The target was an anti-sigma factor antagonist from Streptosporangiaceae.

Target sequence: MDEADWSEINTFSADTGLHGDVVVVRIAGELDMLSAPSLRSSLAEAVTIKALPRIVVDAADMTFCDSTGLAVLLRARHLALAAGGSLALSGVKGRFARLLAIAGLENRFQVYSSIDEAIDALMR

Starting minibinder: LNPKDAIETFSIAAPEEDELELEPAEEIARNITEYFRGQDVEVKVERGRPPGLPIREITVYIFRR

All structures and outcomes described here were predicted by computation, and none was tested in the laboratory.

The first round made the mutation E27W in the binder's helix, where the glutamate formed a salt bridge with target R108. If the binder underwent this change, its complex was predicted to form far less readily, and the starting design remained the incumbent. The variant could not be placed on the target with confidence, so the cause can only be inferred: the indole ring was probably too bulky for this site.

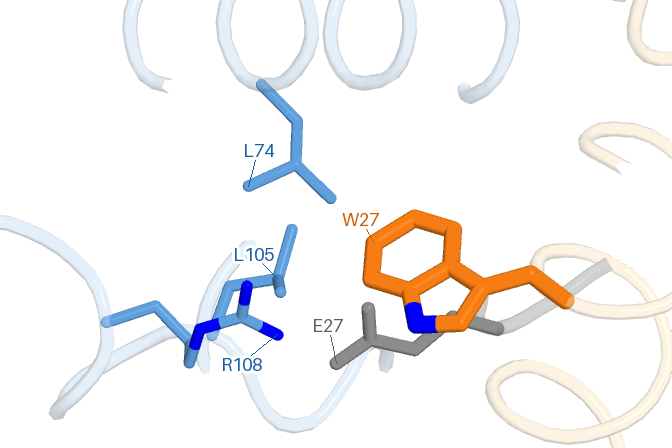
E27W laid onto the starting design's pose, with the old side chain in gray, the new one in orange, and target L74, L105 and R108 in blue. Here and below, any dashes link polar atoms that lie close in one sampled model; the text counts only contacts that most of the models share.

Round two moved one residue along the helix with I28Q, replacing an isoleucine that rested against target L70, A71 and L105. With glutamine there, the modelled complex seemed much more loosely bound, and the mutation was dropped. No reliable binding arrangement emerged. An amide pressed against nonpolar side chains gives up water without finding new hydrogen bond partners, which may explain the loss.

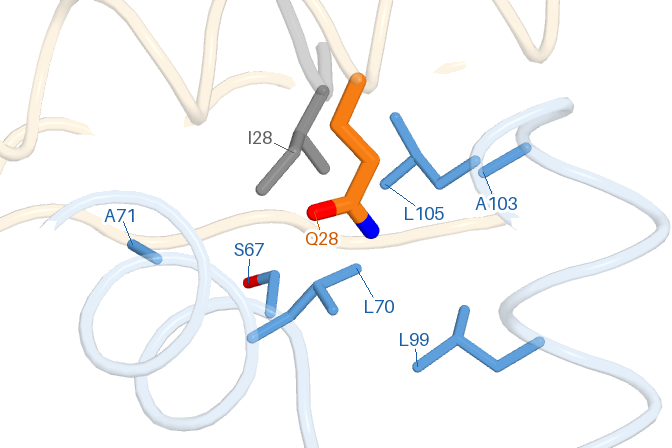
I28Q among target residues including L70, A71 and L105.

Round three tried E27L, exchanging the binder's salt bridge partner for target R108 for an uncharged side chain. Following this mutation, the binder was expected to bind about as tightly as the incumbent, which stayed in place. The leucine only grazed target L74, L105 and R108, and binder D18 lost its packing against target R75. The salt bridge was apparently dispensable when a side chain of similar size took the glutamate's place.

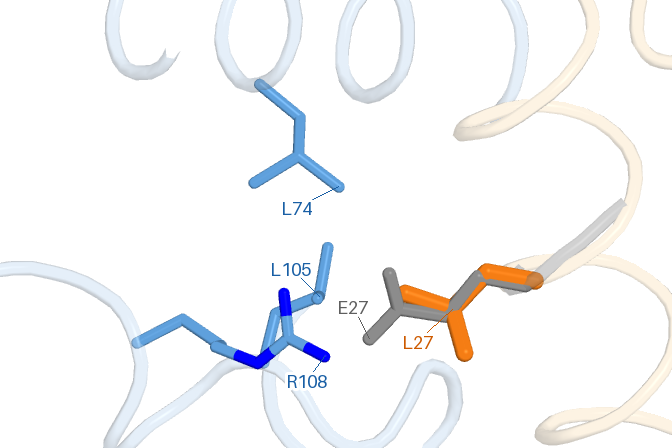
E27L beside target L74, L105 and R108.

In round four, L20M altered a leucine near the start of the binder's helix that lay against target R75. When it was applied, predicted binding persisted essentially unchanged, and the incumbent was retained. The methionine found no lasting contact, while binder P24 gained packing against R75 and binder D18 lost it. The leucine's contact seems to have been either minor or easily replaced.

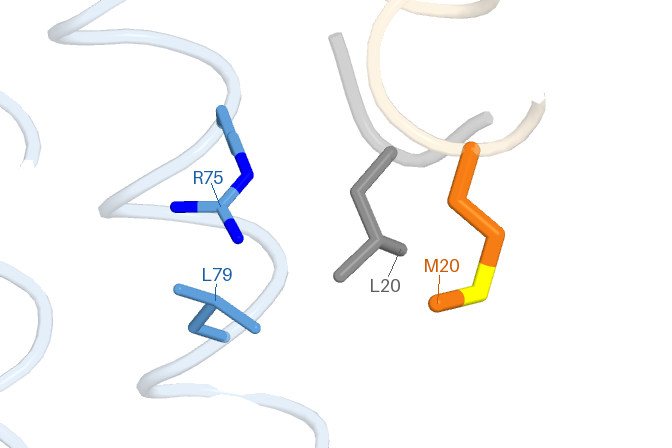
L20M with target R75 and L79.

Round five introduced N31I. This helix asparagine donated a hydrogen bond to the backbone of target A103 and sat against A103 and G104. If the binder took isoleucine instead, the complex was computed to form far less readily, and the change was discarded. The variant had no dependable position on the target. A rigid, β-branched side chain plausibly lacked room where the helix passed so near the target's main chain.

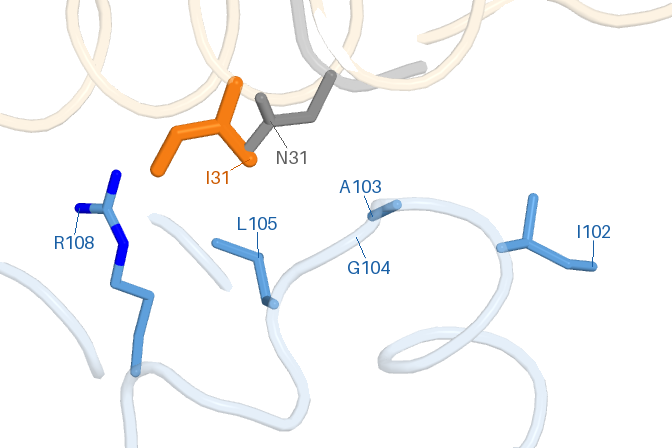
N31I near target residues including I102, A103 and G104.

Round six reversed a charge on the binder's second strand with R47E, at a position with no steady hold on the target. With this mutation, the predicted complex seemed about as tightly bound, so the incumbent stood. The glutamate likewise stayed out of the interface, which probably accounts for the indifference. Binder D18 again lost its packing on target R75, at no evident cost.

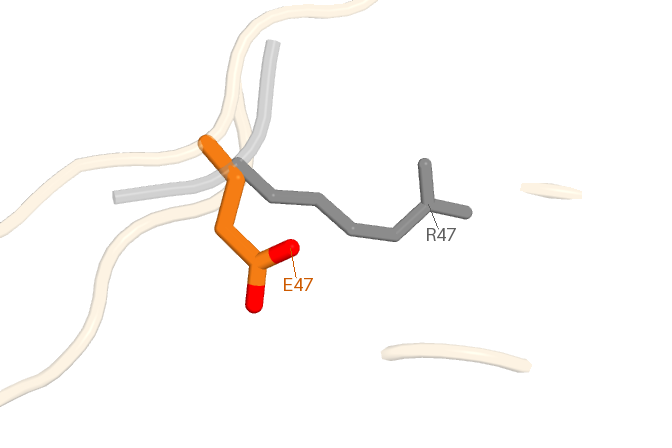
R47E, with no target residue near enough to be drawn.

Round seven tested I28W, putting a large aromatic ring where the binder's isoleucine met target L70, A71 and L105. Following the substitution, the binder was predicted to bind far less tightly, and the isoleucine was kept. No trustworthy model of the complex was obtained. Taken with the glutamine result, this suggested that the patch selected for both size and character, favoring a compact hydrocarbon side chain.

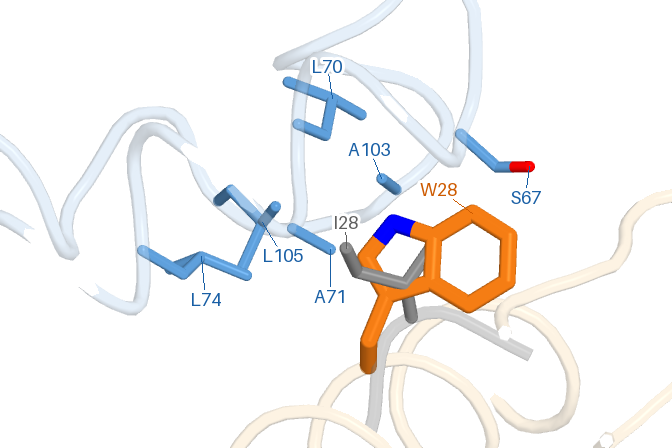
I28W among target residues including L70, A71, L74 and L105.

Round eight made A13S on the binder's first strand, where alanine touched target M33 and formed a backbone hydrogen bond with target T68. When the hydroxyl was added, the computed association held at about the same strength, and the mutation was not adopted. Serine preserved both interactions, although the packing of binder D18 on target R75 lapsed. A small side chain of either kind appeared sufficient.

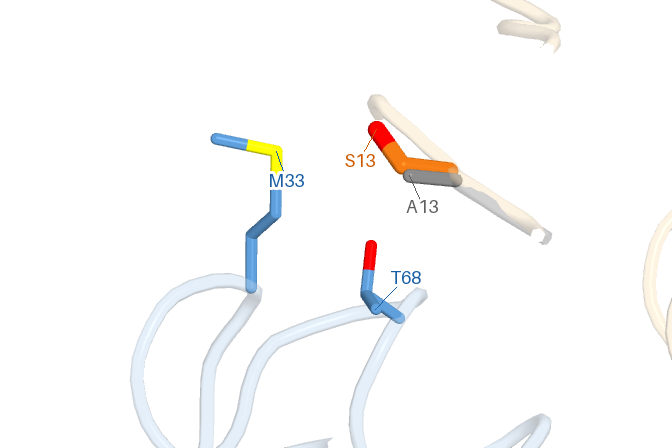
A13S beside target M33 and T68.

In round nine, F10I replaced a ring on the same strand that leaned on target L99 and I102. If the binder carried this mutation, its complex was expected to form less readily, so the incumbent remained. Isoleucine lost both partners and merely brushed target S67. The backbone hydrogen bond from binder S11 to target T68 and the contact of binder I32 with target I102 also disappeared, though binder P24 gained target R75. The ring's reach probably helped seat the neighboring residues.

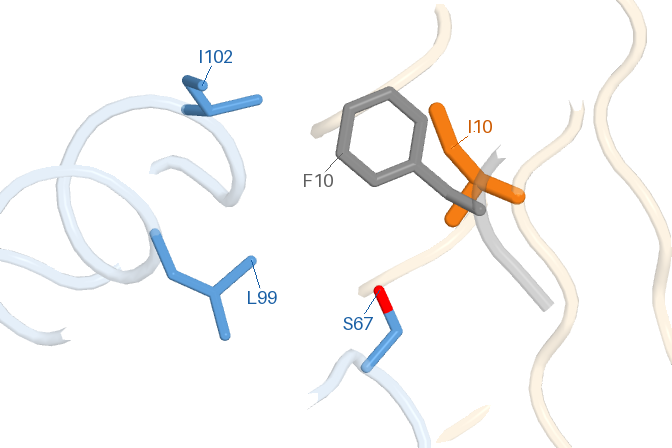
F10I with target S67, L99 and I102.

Round ten examined S11T, at the strand serine whose link to the target was a backbone hydrogen bond with T68. With threonine, the modelled complex seemed just as tightly bound, and the serine stayed. The hydrogen bond survived and no other contact changed, as would be reasonable for an interaction made through the main chain.

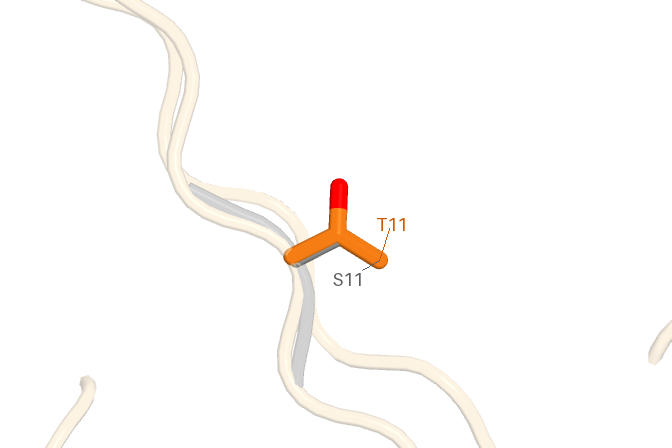
S11T, with no target residue within drawing range.

Round eleven brought E42L to the binder's second strand, where the glutamate had no regular partner on the target. Following this mutation, the binder was predicted to bind about as tightly as the incumbent and did not displace it. Leucine found no partner either, and binder D18 lost its packing against target R75. Added nonpolar surface presumably offered nothing without a target surface to cover.

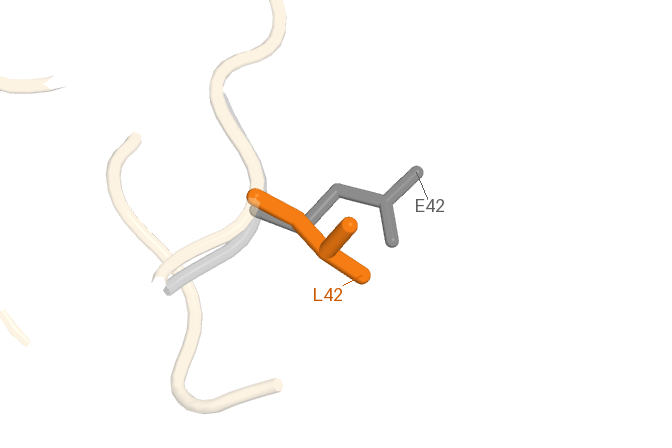
E42L, shown without target residues because none lies close by.

Round twelve returned to the binder glutamate that paired with target R108, this time with E27S. When it was applied, predicted binding weakened, and the mutation was set aside. Serine made no sustained contact with the target. Since leucine had also removed the charge and been tolerated, the likelier explanation was size: serine reached too little of the target, whereas tryptophan demanded too much room.

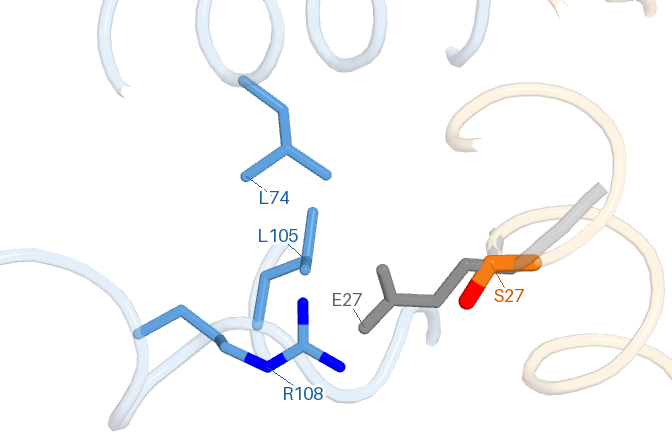
E27S beside target L74, L105 and R108.

Round thirteen tried F10L, again altering the binder ring that met target L99 and I102. If the binder underwent this substitution, the complex was computed to form far less readily, and phenylalanine was retained. The variant could not be positioned with any assurance. Both aliphatic replacements had now fared poorly, pointing to a need for the ring's length or flat face, though the contacts did not explain why leucine cost more than isoleucine.

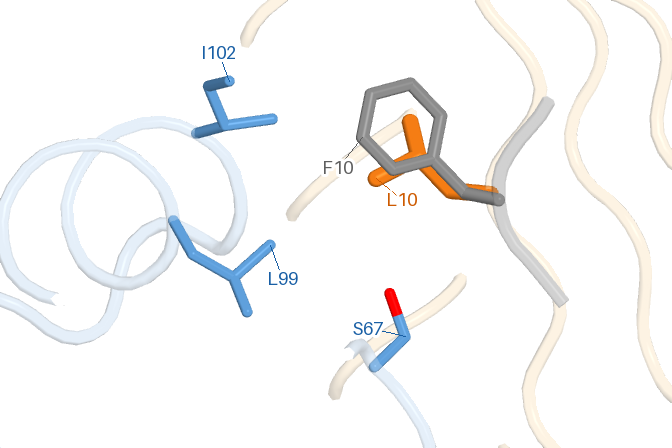
F10L with target S67, L99 and I102.

In round fourteen, I12F enlarged a residue of the binder's first strand that rested on target S67. With phenylalanine there, the predicted complex seemed more loosely bound, and the incumbent held. The ring still touched S67. The only contact lost was the packing of binder D18 on target R75, which had also vanished in neutral rounds, so the contacts left the decline unexplained. An awkward fit of the larger side chain was one possibility.

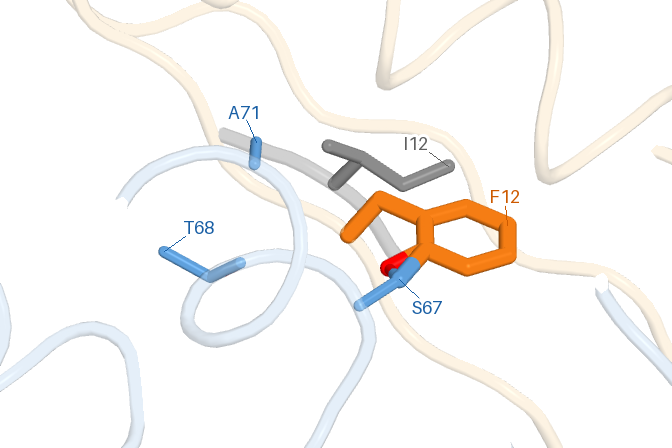
I12F near target S67, T68 and A71.

Round fifteen made I12Y, replacing the same binder isoleucine over target S67. Following this mutation, the binder was expected to bind much less tightly, and the change was rejected. No credible docked structure resulted. Both aromatic residues had been unfavorable here, suggesting a confined space in which tyrosine's hydroxyl may have added further crowding or an unsatisfied polar group.

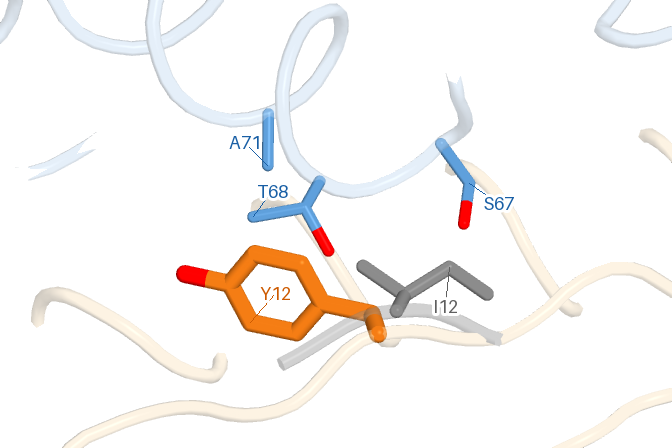
I12Y near target S67, T68 and A71.

Round sixteen removed a side chain altogether with N31G, at the helix asparagine that lay against target A103 and G104 and hydrogen bonded to the A103 backbone. When it was applied, predicted binding strengthened greatly, and the variant became the new incumbent.

Glycine itself only skimmed target I102 and A103, but contacts shifted along the helix. Binder E27 and I28 now met target L74, and binder P24 met target R75. In exchange, binder D18 and L20 lost their packing on R75, and I28 left target L105. Although glycine usually destabilizes a helix, the absence of a side chain probably let this one settle more favorably against the target. That reading also fitted the poor result with isoleucine, and implied that clearance mattered more here than the hydrogen bond.

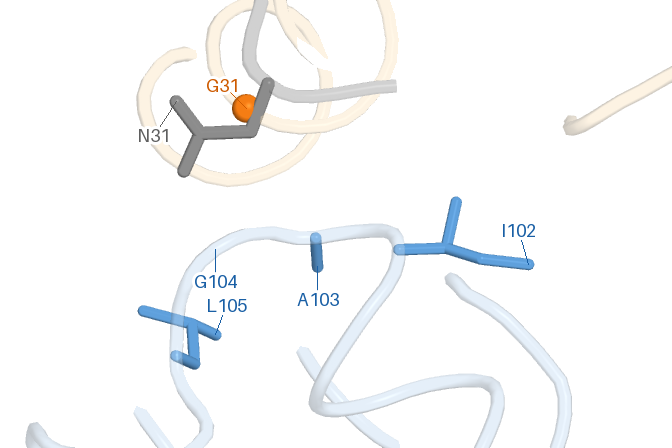
N31G beside target I102, A103, G104 and L105.

Round seventeen added P24A to the N31G incumbent, in which this helix proline touched target A71, L74 and R75. If the binder underwent this further mutation, its complex was predicted to form far more readily, and the double mutant took over as incumbent.

Alanine kept the contacts with A71 and L74 but not R75. Binder D18 and L20 regained their packing against that arginine, and binder E21 gained contact with target A71. Proline lacks the amide hydrogen needed for regular helical bonding, so alanine may have relaxed the helix while still presenting a small nonpolar group to the target.

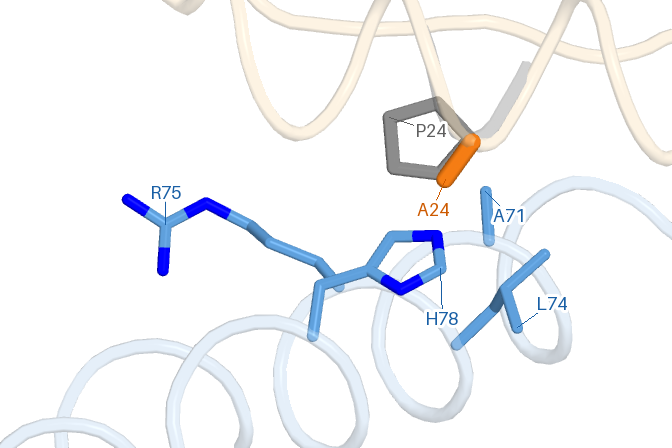
P24A with target A71, L74, R75 and H78.

Round eighteen made I32P in the double mutant, at a helix isoleucine that bore on target I102. With proline there, the modelled complex seemed more loosely bound, and the mutation was not carried forward. Proline still reached I102, but binder F10 lost that residue and touched target S67 instead. A distortion of the helix may have disturbed the nonpolar cluster around I102.

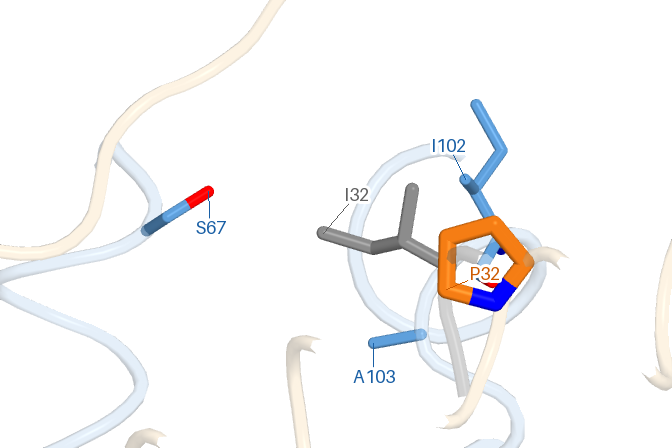
I32P near target S67, I102 and A103.

Round nineteen applied S11V to the same incumbent, at the strand position joined to target T68 by a backbone hydrogen bond. Following this mutation, the binder was predicted to bind about as tightly as before, and the incumbent was unchanged. Valine maintained the bond, as threonine had, reinforcing the inference that the main chain did the work here.

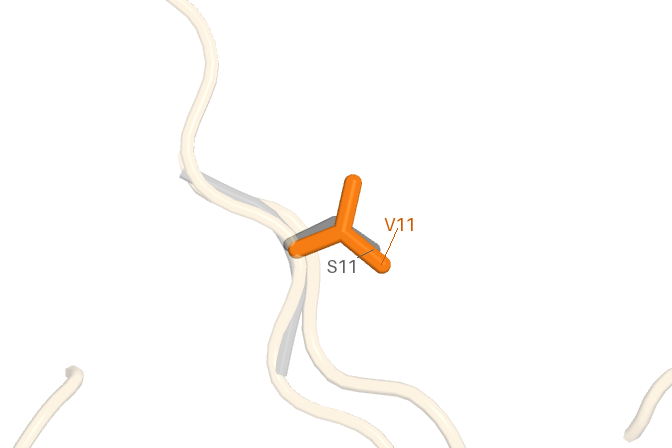
S11V, with no target residue close enough to appear.

The best design overall carried N31G and P24A. It was predicted to bind far better than the starting minibinder, and its interface was modelled with confidence.

Final design: LNPKDAIETFSIAAPEEDELELEAAEEIARGITEYFRGQDVEVKVERGRPPGLPIREITVYIFRR

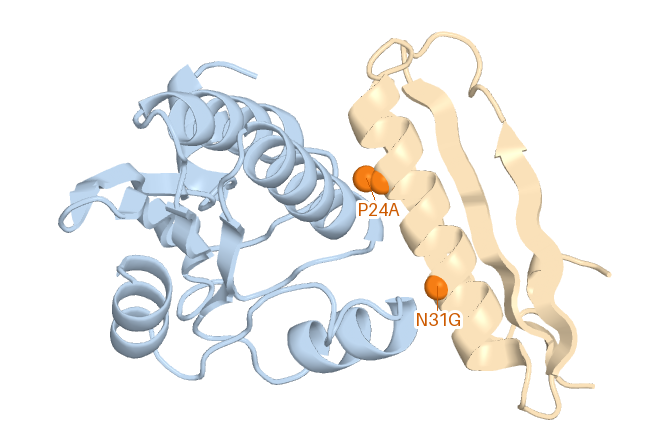
The whole final complex, with the target in pale blue, the binder in pale orange, and the changes P24A and N31G marked by orange spheres.

For this target, the predictions favored a binder that presented a strand and a helix together. On the strand, S11 and A13 made backbone hydrogen bonds with target T68, while A13 also touched target M33 and P15 met target R40. Position 11 accepted serine, threonine or valine, and position 13 alanine or serine. Their neighbors were more demanding: phenylalanine was preferred at position 10, against target L99 and I102, and isoleucine was preferred to the aromatic residues tried at position 12, over target S67.

On the helix, the predictions favored a compact nonpolar face, with alanine at position 24 against target A71 and L74, isoleucine at 28 against target L70, A71 and L74, and glycine at 31 to leave clearance. Binder I32 and Y35 joined F10 around target I102. Position 27 suited a medium-sized side chain, whether glutamate or leucine, and in the final design its glutamate lay on target L74 and hydrogen bonded to target H78. Nearby, binder L20 covered target R75, H78 and L79. Binder D18 formed a salt bridge with target R75, and binder E21 with both R40 and R75, although neither acid was tested by mutation.

The changes to avoid, on these predictions, were leucine or isoleucine at binder position 10, aromatic bulk at 12, 27 or 28, a very short side chain at 27, a polar amide at 28, a branched side chain at 31, and proline at 24 or 32. The mutations at positions 42 and 47, away from the interface, made no appreciable difference to predicted binding.